Substitutions in an antibody Fv against a CHC2 zinc finger protein

Target, a CHC2 zinc finger domain-containing protein from Pseudonocardiaceae: MAPPPPGSPESRDIVDLVGRYTSLVPAGPGAWRGTCPVCGSSAFRVRLFYGTFHCFGCGVAGDGDAFLAAVGLCS

Starting Fv, with heavy (HC) and light (LC) chains each numbered sequentially: VH: DVQLVESGGGLVQPGGSRKLSCAASGFTFSNYDMHWVRQAPEMGLEWVAYISSLGQVTYYGDTVKGRFTISRDNPKNTLFLQMTSLRSEDTAMYYCAREGDSGYPHEYEMDYWGQGTSVTVSS VL: NIMLTQSPSSLAVSAGERVTMSCKSTQSLFYEKYKINFLAWYQQKPGQSPKLLIYWASTRDSGVPDRFTGSGSGTDFTLTINSVQPEDLAVYYCHQDYYEPTFGGGTKLEIK

Modelled complex:
């Protein structure tokens, strides 16, 4: 797979990162939805360009580093 | 019923500062990422800044990086743009815009925009 | 940053005519992994704020008349208005958010 262009949100591909922990489906321009791997809520959103996630169930949100910290605390 | 109302524009001298506000109503503000976009008469539309729904992530366009700060007060349904070190090229109509949310069908990019507030940087 | 070049810069047509306008990107906006072109079209009528017309290159936003059609992929994109109405007087902008968001310079449509 070719690397993403420099400076693009795909260079850090948060959808691929989060997708290792939960199934994601496309849900709009640059957005994905799935089940929060921290709390199990279906109110969980991932934004490709900005490299962010937000769980409206438990309130965890942030960038890829914040996501890894959040799932690491649950292991 | 989605409404976004910008305020705080006006005339300012070069090197000055100005804080813009955007009052949101008709939707759950804390669920939405927000943007500022500006439009100079001869330059067209230019994206200025982004802030995530809870304010944890921000991005800025290269022309404003280091001079402008986007922020939000979710309990008050208000988005802000603090501008400093203003230059003549910052003269524009400033819009706040809501990023579409994947929680509803057909929610998309910047799906609702305010009417704008004008900033003029002139000596 | 990705440069978006729109052409023509302006055009004037009679109501009922078909118009086509172009947006070309310096880099591809198609990301094969997700099968999305990160290209949108906005309409700005005189004295109004921009309004989203088309996202993902070809998907109309809710409430947008079917005379507006977006097409293209990769670097070359087109907005077509099949039968221009007087209310379509506007500047049309393309926009990408594959990278740091940018807008094209706009195409001004006038009705004779």
């Amino acid at each position: 797979m070719a690397p993403p262009p420099p400076g693009s949100p795909e260079s850090r591909d948060i959808v691929d990162l989060v997708g290792r922990y939960t199934s994601l489906v496309p849900a709009g321009p640059g957005a994905w939805r799935g089940t929060c791997p921290v709390c199990g809520s279906s109110a969980f959103r991932v934004r490709l360009f900005y490299g962010t996630f937000h769980c409206f169930g438990c309130g965890v949100a942030g960038d890829g580093d914040a996501f890894l910290a959040a799932v690491g605390l649950c292991s | 019923d989605v409404q976004l109302v910008e305020s705080g524009g006006g005339l300012v001298q070069p090197g000055g500062s100005r804080k813009l506000s955007c009052a949101a109503s008709g939707f759950t503000f804390s669920n939405y990422d927000m943007h500022w976009v500006r439009q100079a008469p001869e330059m067209g539309l230019e994206w200025v800044a982004y802030i995530s729904s809870l304010g944890q992530v921000t991005y800025y366009g290269d022309t404003v990086k280091g001079r402008f700060t986007i922020s939000r007060d979710n309990p008050k349904n208000t988005l802000f743009l603090q501008m400093t070190s203003l230059r003549s090229e910052d003269t524009a109509m400033y819009y706040c815009a809501r990023e579409g949310d994947s929680g509803y069908p057909h929610e998309y990019e910047m799906d609702y925009w305010g009417q704008g507030t004008s900033v003029t940087v002139s000596s | 940053n990705i440069m978006l070049t729109q052409s023509p810069s302006s055009l004037a047509v009679s109501a009922g005519e078909r118009v086509t306008m172009s947006c070309k990107s310096t880099q591809s906006l198609f990301y094969e992994k997700y099968k999305i072109n990160f290209l949108a079209w906005y309409q700005q009528k005189p004295g109004q704020s921009p309004k989203l017309l088309i996202y993902w290159a070809s998907t109309r936003d809710s409430g947008v008349p079917d005379r507006f059609t977006g097409s293209g992929s990769g670097t070359d994109f087109t907005l077509t208005i099949n039968s221009v109405q007087p209310e379509d007087l506007a500047v049309y902008y393309c926009h990408q958010d594959y990278y740091e968001p940018t807008f094209g310079g706009g195409t001004k449509l006038e009705i004779k």

All structures and effects on binding came from computational prediction, and none was measured.

1. Checked HC E99->D/HC D101->Y in silico; it looked like an upgrade on the start, which had no reliable pose. In CDR-H3, D99 formed a salt bridge with target R47, while Y101 lay against target A31 and R47 and hydrogen-bonded through its backbone to target R45. Either substitution could have driven the gain, and both entered the working design.

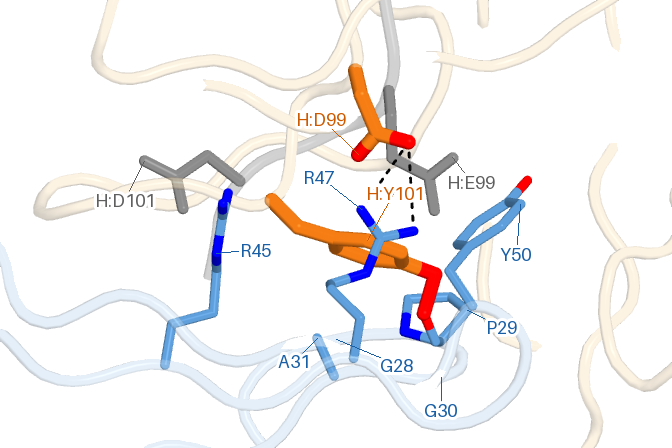
HC E99->D/HC D101->Y near target A31, R45 and R47, with old side chains gray, new ones orange and target residues blue. Only one of the repeated predictions is pictured each time, with dashes for its possible hydrogen bonds; the text follows the consensus of the predictions, so the two can differ.

2. In this binder, HC D33->G/LC E32->I reduced predicted binding and left the pose uncertain. HC D33 in CDR-H1 had paired with target R45 and R47, whereas LC E32 in CDR-L1 had no consistent partner. Losing those salt bridges may have hurt here, but neither substitution was isolated.

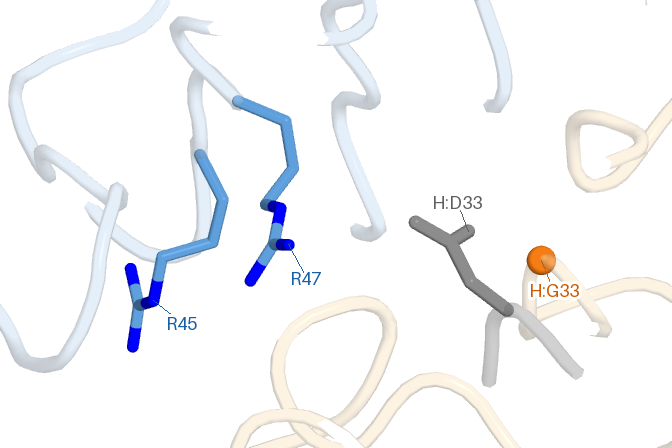
HC D33->G near target R45 and R47.

3. Variant HC S102->G showed essentially no change in predicted affinity and was not kept. This CDR-H3 serine had grazed target R45 and F56; glycine grazed only F56. HC E109 gained a salt bridge to target R47 while HC S53 lost a hydrogen bond to target R45, possibly an even trade.

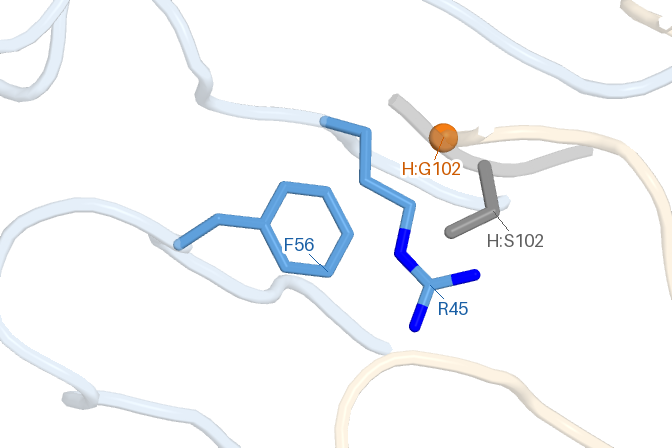
HC S102->G near target R45 and F56.

4. LC E100->P yielded a tighter modelled binder and was carried forward. The CDR-L3 glutamate had rested against target F49, while proline made no lasting contact, so the contacts did not explain the gain. Proline may have stiffened the loop or helped by removing a charge beside an aromatic ring.

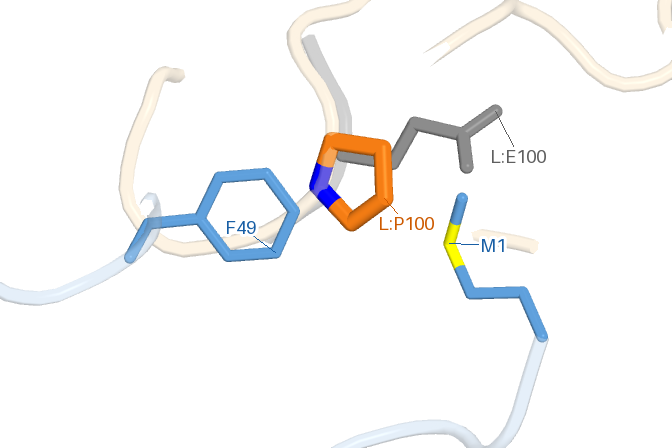
LC E100->P near target M1 and F49.

5. With the reversion HC Y101->D, the Fv was expected to bind less strongly. Tyrosine had covered target G28, P29, A31 and R47 and made a backbone hydrogen bond to target R45. Aspartate reached only R45, forming a salt bridge, and HC S53 and E109 lost hydrogen bonds. Broad aromatic coverage seemed worth more than another charge pair, and tyrosine stayed.

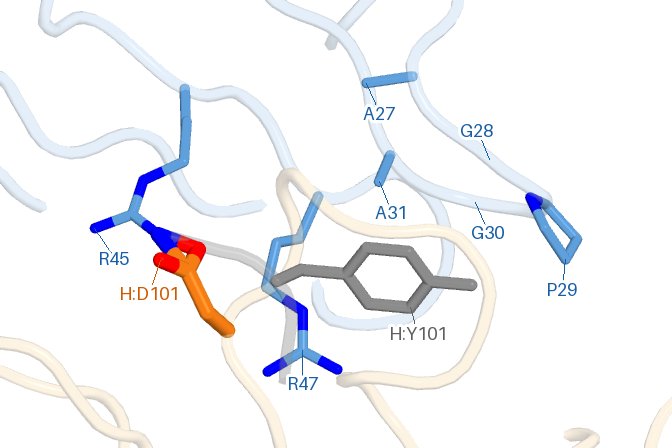
HC Y101->D near target G28, P29, A31, R45 and R47.

6. Checked HC S52->R/LC D97->E computationally; it looked like a large downgrade, with no dependable pose. HC S52 in CDR-H2 had brushed target T52, and LC D97 in CDR-L3 had sat against target P29. Both replacements were longer, so either might have crowded the interface.

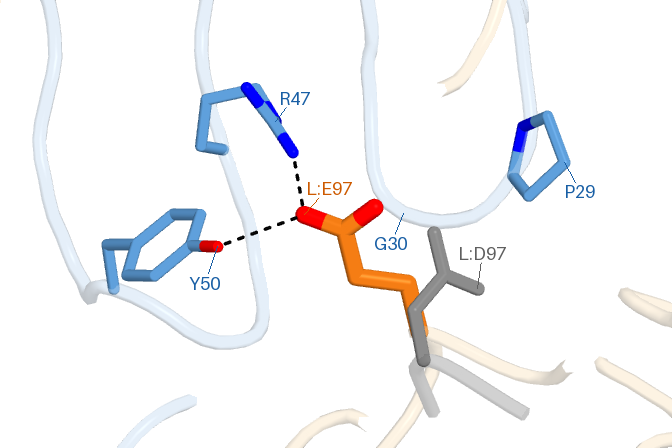
LC D97->E near target P29, G30, R47 and Y50.

7. HC D99->N/LC Y98->F sharply reduced predicted binding, and the pose again became uncertain. Asparagine lacked the charge that had paired HC D99 with target R47. LC Y98 in CDR-L3, which lost its hydroxyl, had only skimmed target G7, P9 and F49. The salt bridge was the likelier loss, though this remained an inference.

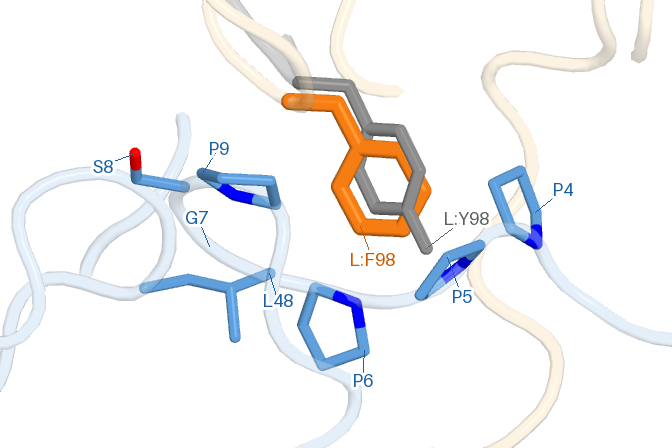
LC Y98->F near target P6, G7, P9 and L48.

8. Variant HC S102->G, retested with LC P100 in place, gave a gain in predicted affinity and was kept. Glycine retained serine's faint contacts with target R45 and F56 and added one with target R33, which also gained a salt bridge from HC E107. A more flexible CDR-H3 may have settled toward R33, a benefit that apparently depended on the background.

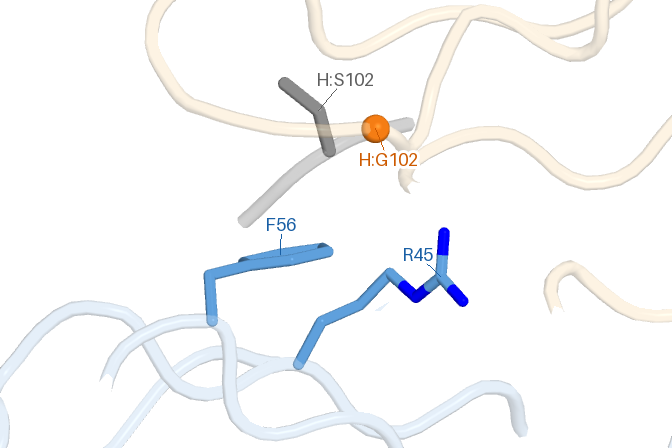
HC S102->G beside target R45 and F56.

9. LC F38->E yielded a much looser modelled binder and was set aside. The CDR-L1 phenylalanine had packed against target P29, G30 and F49; glutamate offered only a hydrogen bond to the G30 backbone. LC Y98 also left target F49. New contacts elsewhere apparently could not replace that nonpolar packing in this background.

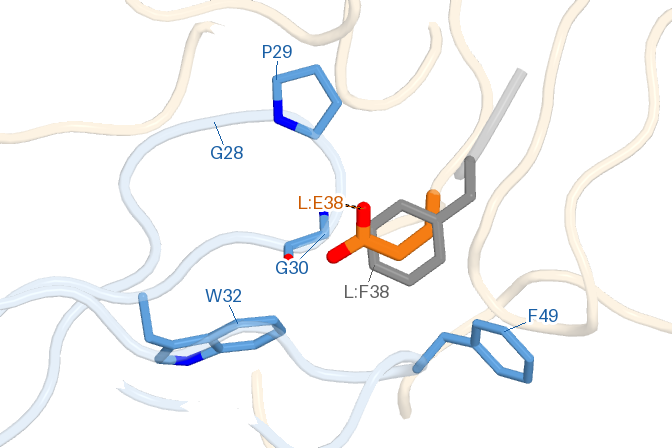
LC F38->E near target P29, G30 and F49.

10. With LC Y98->L, the Fv was expected to bind far less strongly. Tyrosine had by then been resting on target F49, but leucine only brushed target G7, L48 and F49, and LC F38 shifted from F49 to L48. As in variant 9, uncovering F49 was a plausible cost, and the working design stood.

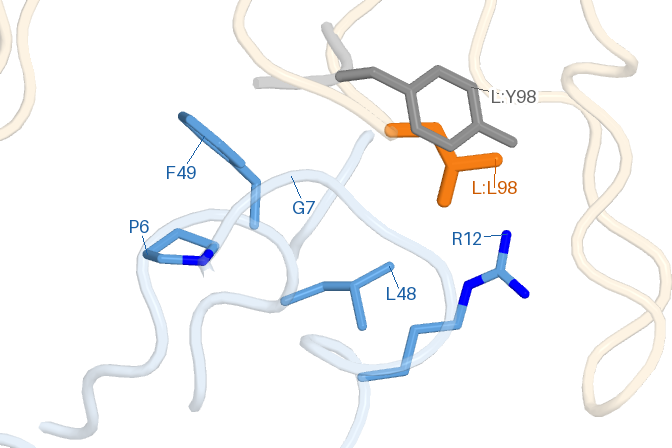
LC Y98->L near target G7, L48 and F49.

11. Checked HC G103->V/HC E109->G/LC F38->E in the model; it looked like an upgrade, and all three were kept. In CDR-H3, position 103 went from grazing target R33 to packing valine against target F56, while position 109 traded a hydrogen bond to target Y50 for a light touch on target P29. LC E38 again exchanged packing for a bond to the target G30 backbone.

LC Y98 again left target F49, but this time HC Y59 covered it, perhaps making the glutamate tolerable. HC Y104 gained a backbone hydrogen bond to target R33, while the salt bridges from HC D33 to target R47 and HC E107 to target R33 disappeared. No single substitution could be credited.

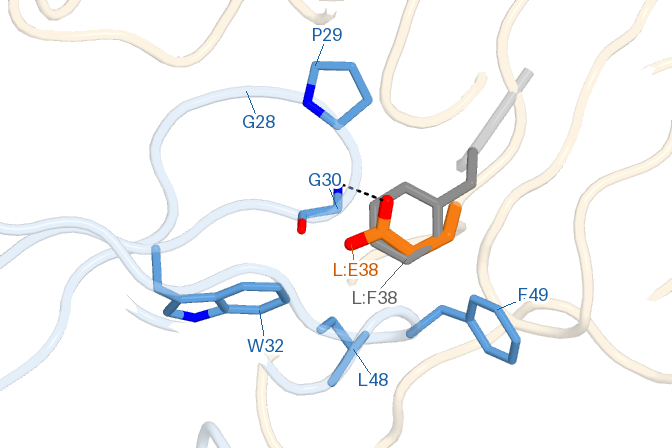
LC F38->E near target P29, G30, W32 and F49.

12. LC Y34->F/LC Y55->H reduced predicted binding and was dropped. Phenylalanine at CDR-L1 position 34 preserved the contacts with target V15, P26 and W32. At framework position 55, histidine kept target P29 but lost G28, and HC Y108 came off P29. Thinner coverage of this loop was a possible cause, though the missing Y34 hydroxyl could not be excluded.

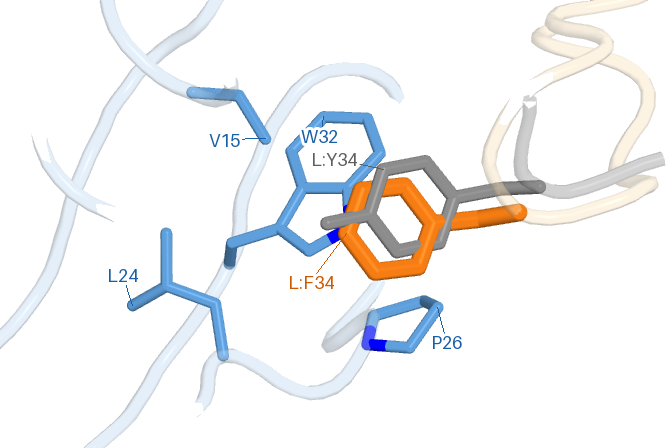
LC Y34->F near target V15, P26 and W32.

13. Variant LC I36->E showed a loss in predicted affinity and was not retained. The CDR-L1 isoleucine had packed against target P26, whereas glutamate found no stable partner. LC Y34 also lost P26, and HC Y101 lost target G28. Despite new polar contacts elsewhere, the proline ring seemed to need a nonpolar neighbour.

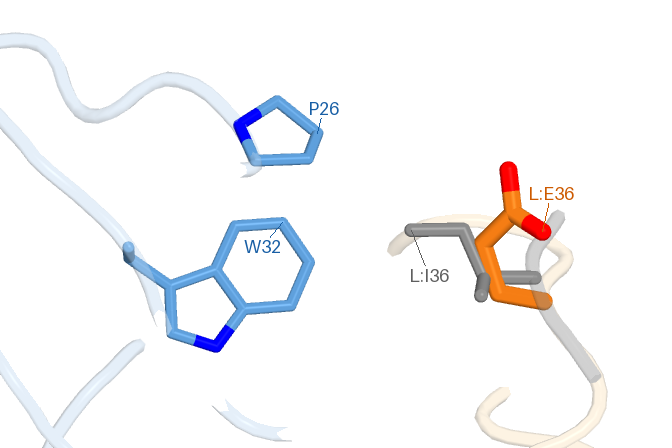
LC I36->E near target P26 and W32.

14. HC D33->G/LC Y98->L yielded a tighter modelled binder and became the working design. HC G33 gave up a salt bridge and merely grazed target R45. LC Y98 had contacted target P5, P6 and L48 and hydrogen-bonded to the P6 backbone; leucine kept only the P6 packing. HC V57 gained contact with target D63, and HC Y50 lost a hydrogen bond to target T52.

These mostly lost contacts did not explain the gain. Both substitutions may have become cheaper than in variants 2 and 10, since D33 no longer held R47 and Y98 no longer covered F49.

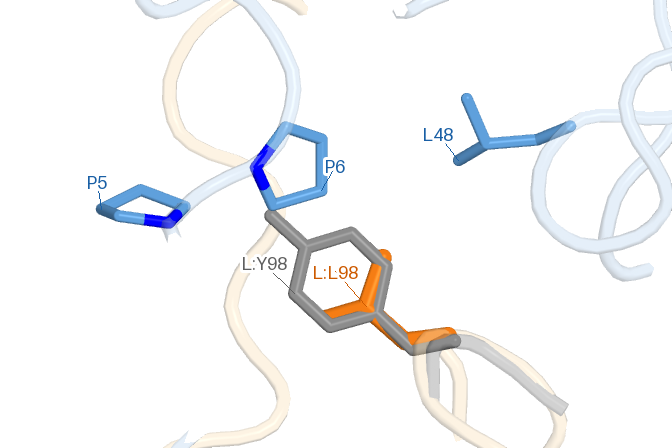
LC Y98->L near target P5, P6 and L48.

15. With LC E38->F/LC L98->G, the Fv was expected to bind far less strongly, and no reliable pose emerged. The pair removed E38's hydrogen bond to the target G30 backbone and the leucine that had packed against target P6. Phenylalanine had suited earlier backgrounds, so glycine or the changed surroundings may have been responsible.

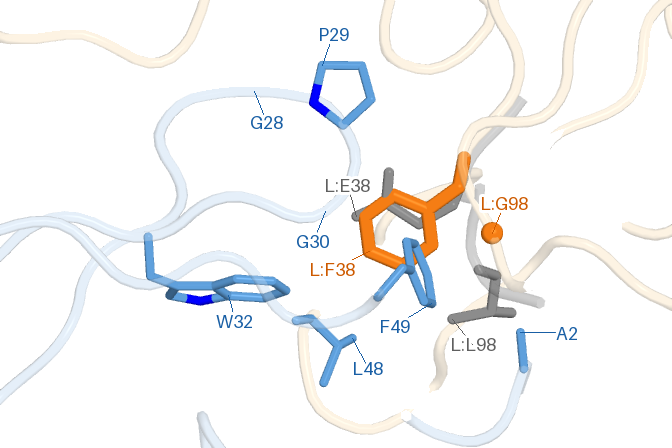
LC E38->F/LC L98->G near target P29, G30, L48 and F49.

Variant 14 was the best overall, with a confidently modelled interface and far better predicted binding than the start. It carried HC D33->G/E99->D/D101->Y/S102->G/G103->V/E109->G and LC F38->E/Y98->L/E100->P.

Final sequence: VH: DVQLVESGGGLVQPGGSRKLSCAASGFTFSNYGMHWVRQAPEMGLEWVAYISSLGQVTYYGDTVKGRFTISRDNPKNTLFLQMTSLRSEDTAMYYCARDGYGVYPHEYGMDYWGQGTSVTVSS VL: NIMLTQSPSSLAVSAGERVTMSCKSTQSLFYEKYKINELAWYQQKPGQSPKLLIYWASTRDSGVPDRFTGSGSGTDFTLTINSVQPEDLAVYYCHQDLYPPTFGGGTKLEIK

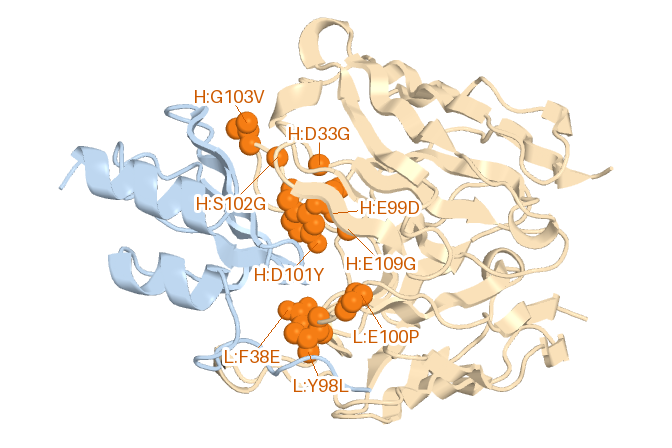
The whole final complex, with the target pale blue, the binder pale orange and side chains differing from the start as orange spheres.

The predictions favored acidic partners for target R47, supplied by HC D99 and LC D97, and broad nonpolar coverage of target P26 through A31, supplied by HC Y101 and Y108 and LC Y34, I36, Y55 and W56. The best design covered target F49 with HC Y59 and LC P100 and P101, and target F56 with HC V103, next to a flexible G102 whose backbone bonded to target R33.

The predictions disfavored acids at HC 101 and LC 36, and uncovering target F49 without a replacement contact. Neutralizing HC D99, lengthening HC S52 or LC D97, and shrinking LC Y55 were suspect, though tested only in pairs. HC G33, LC E38 and LC L98 were favored only in particular combinations, so their value depended on the rest of the interface.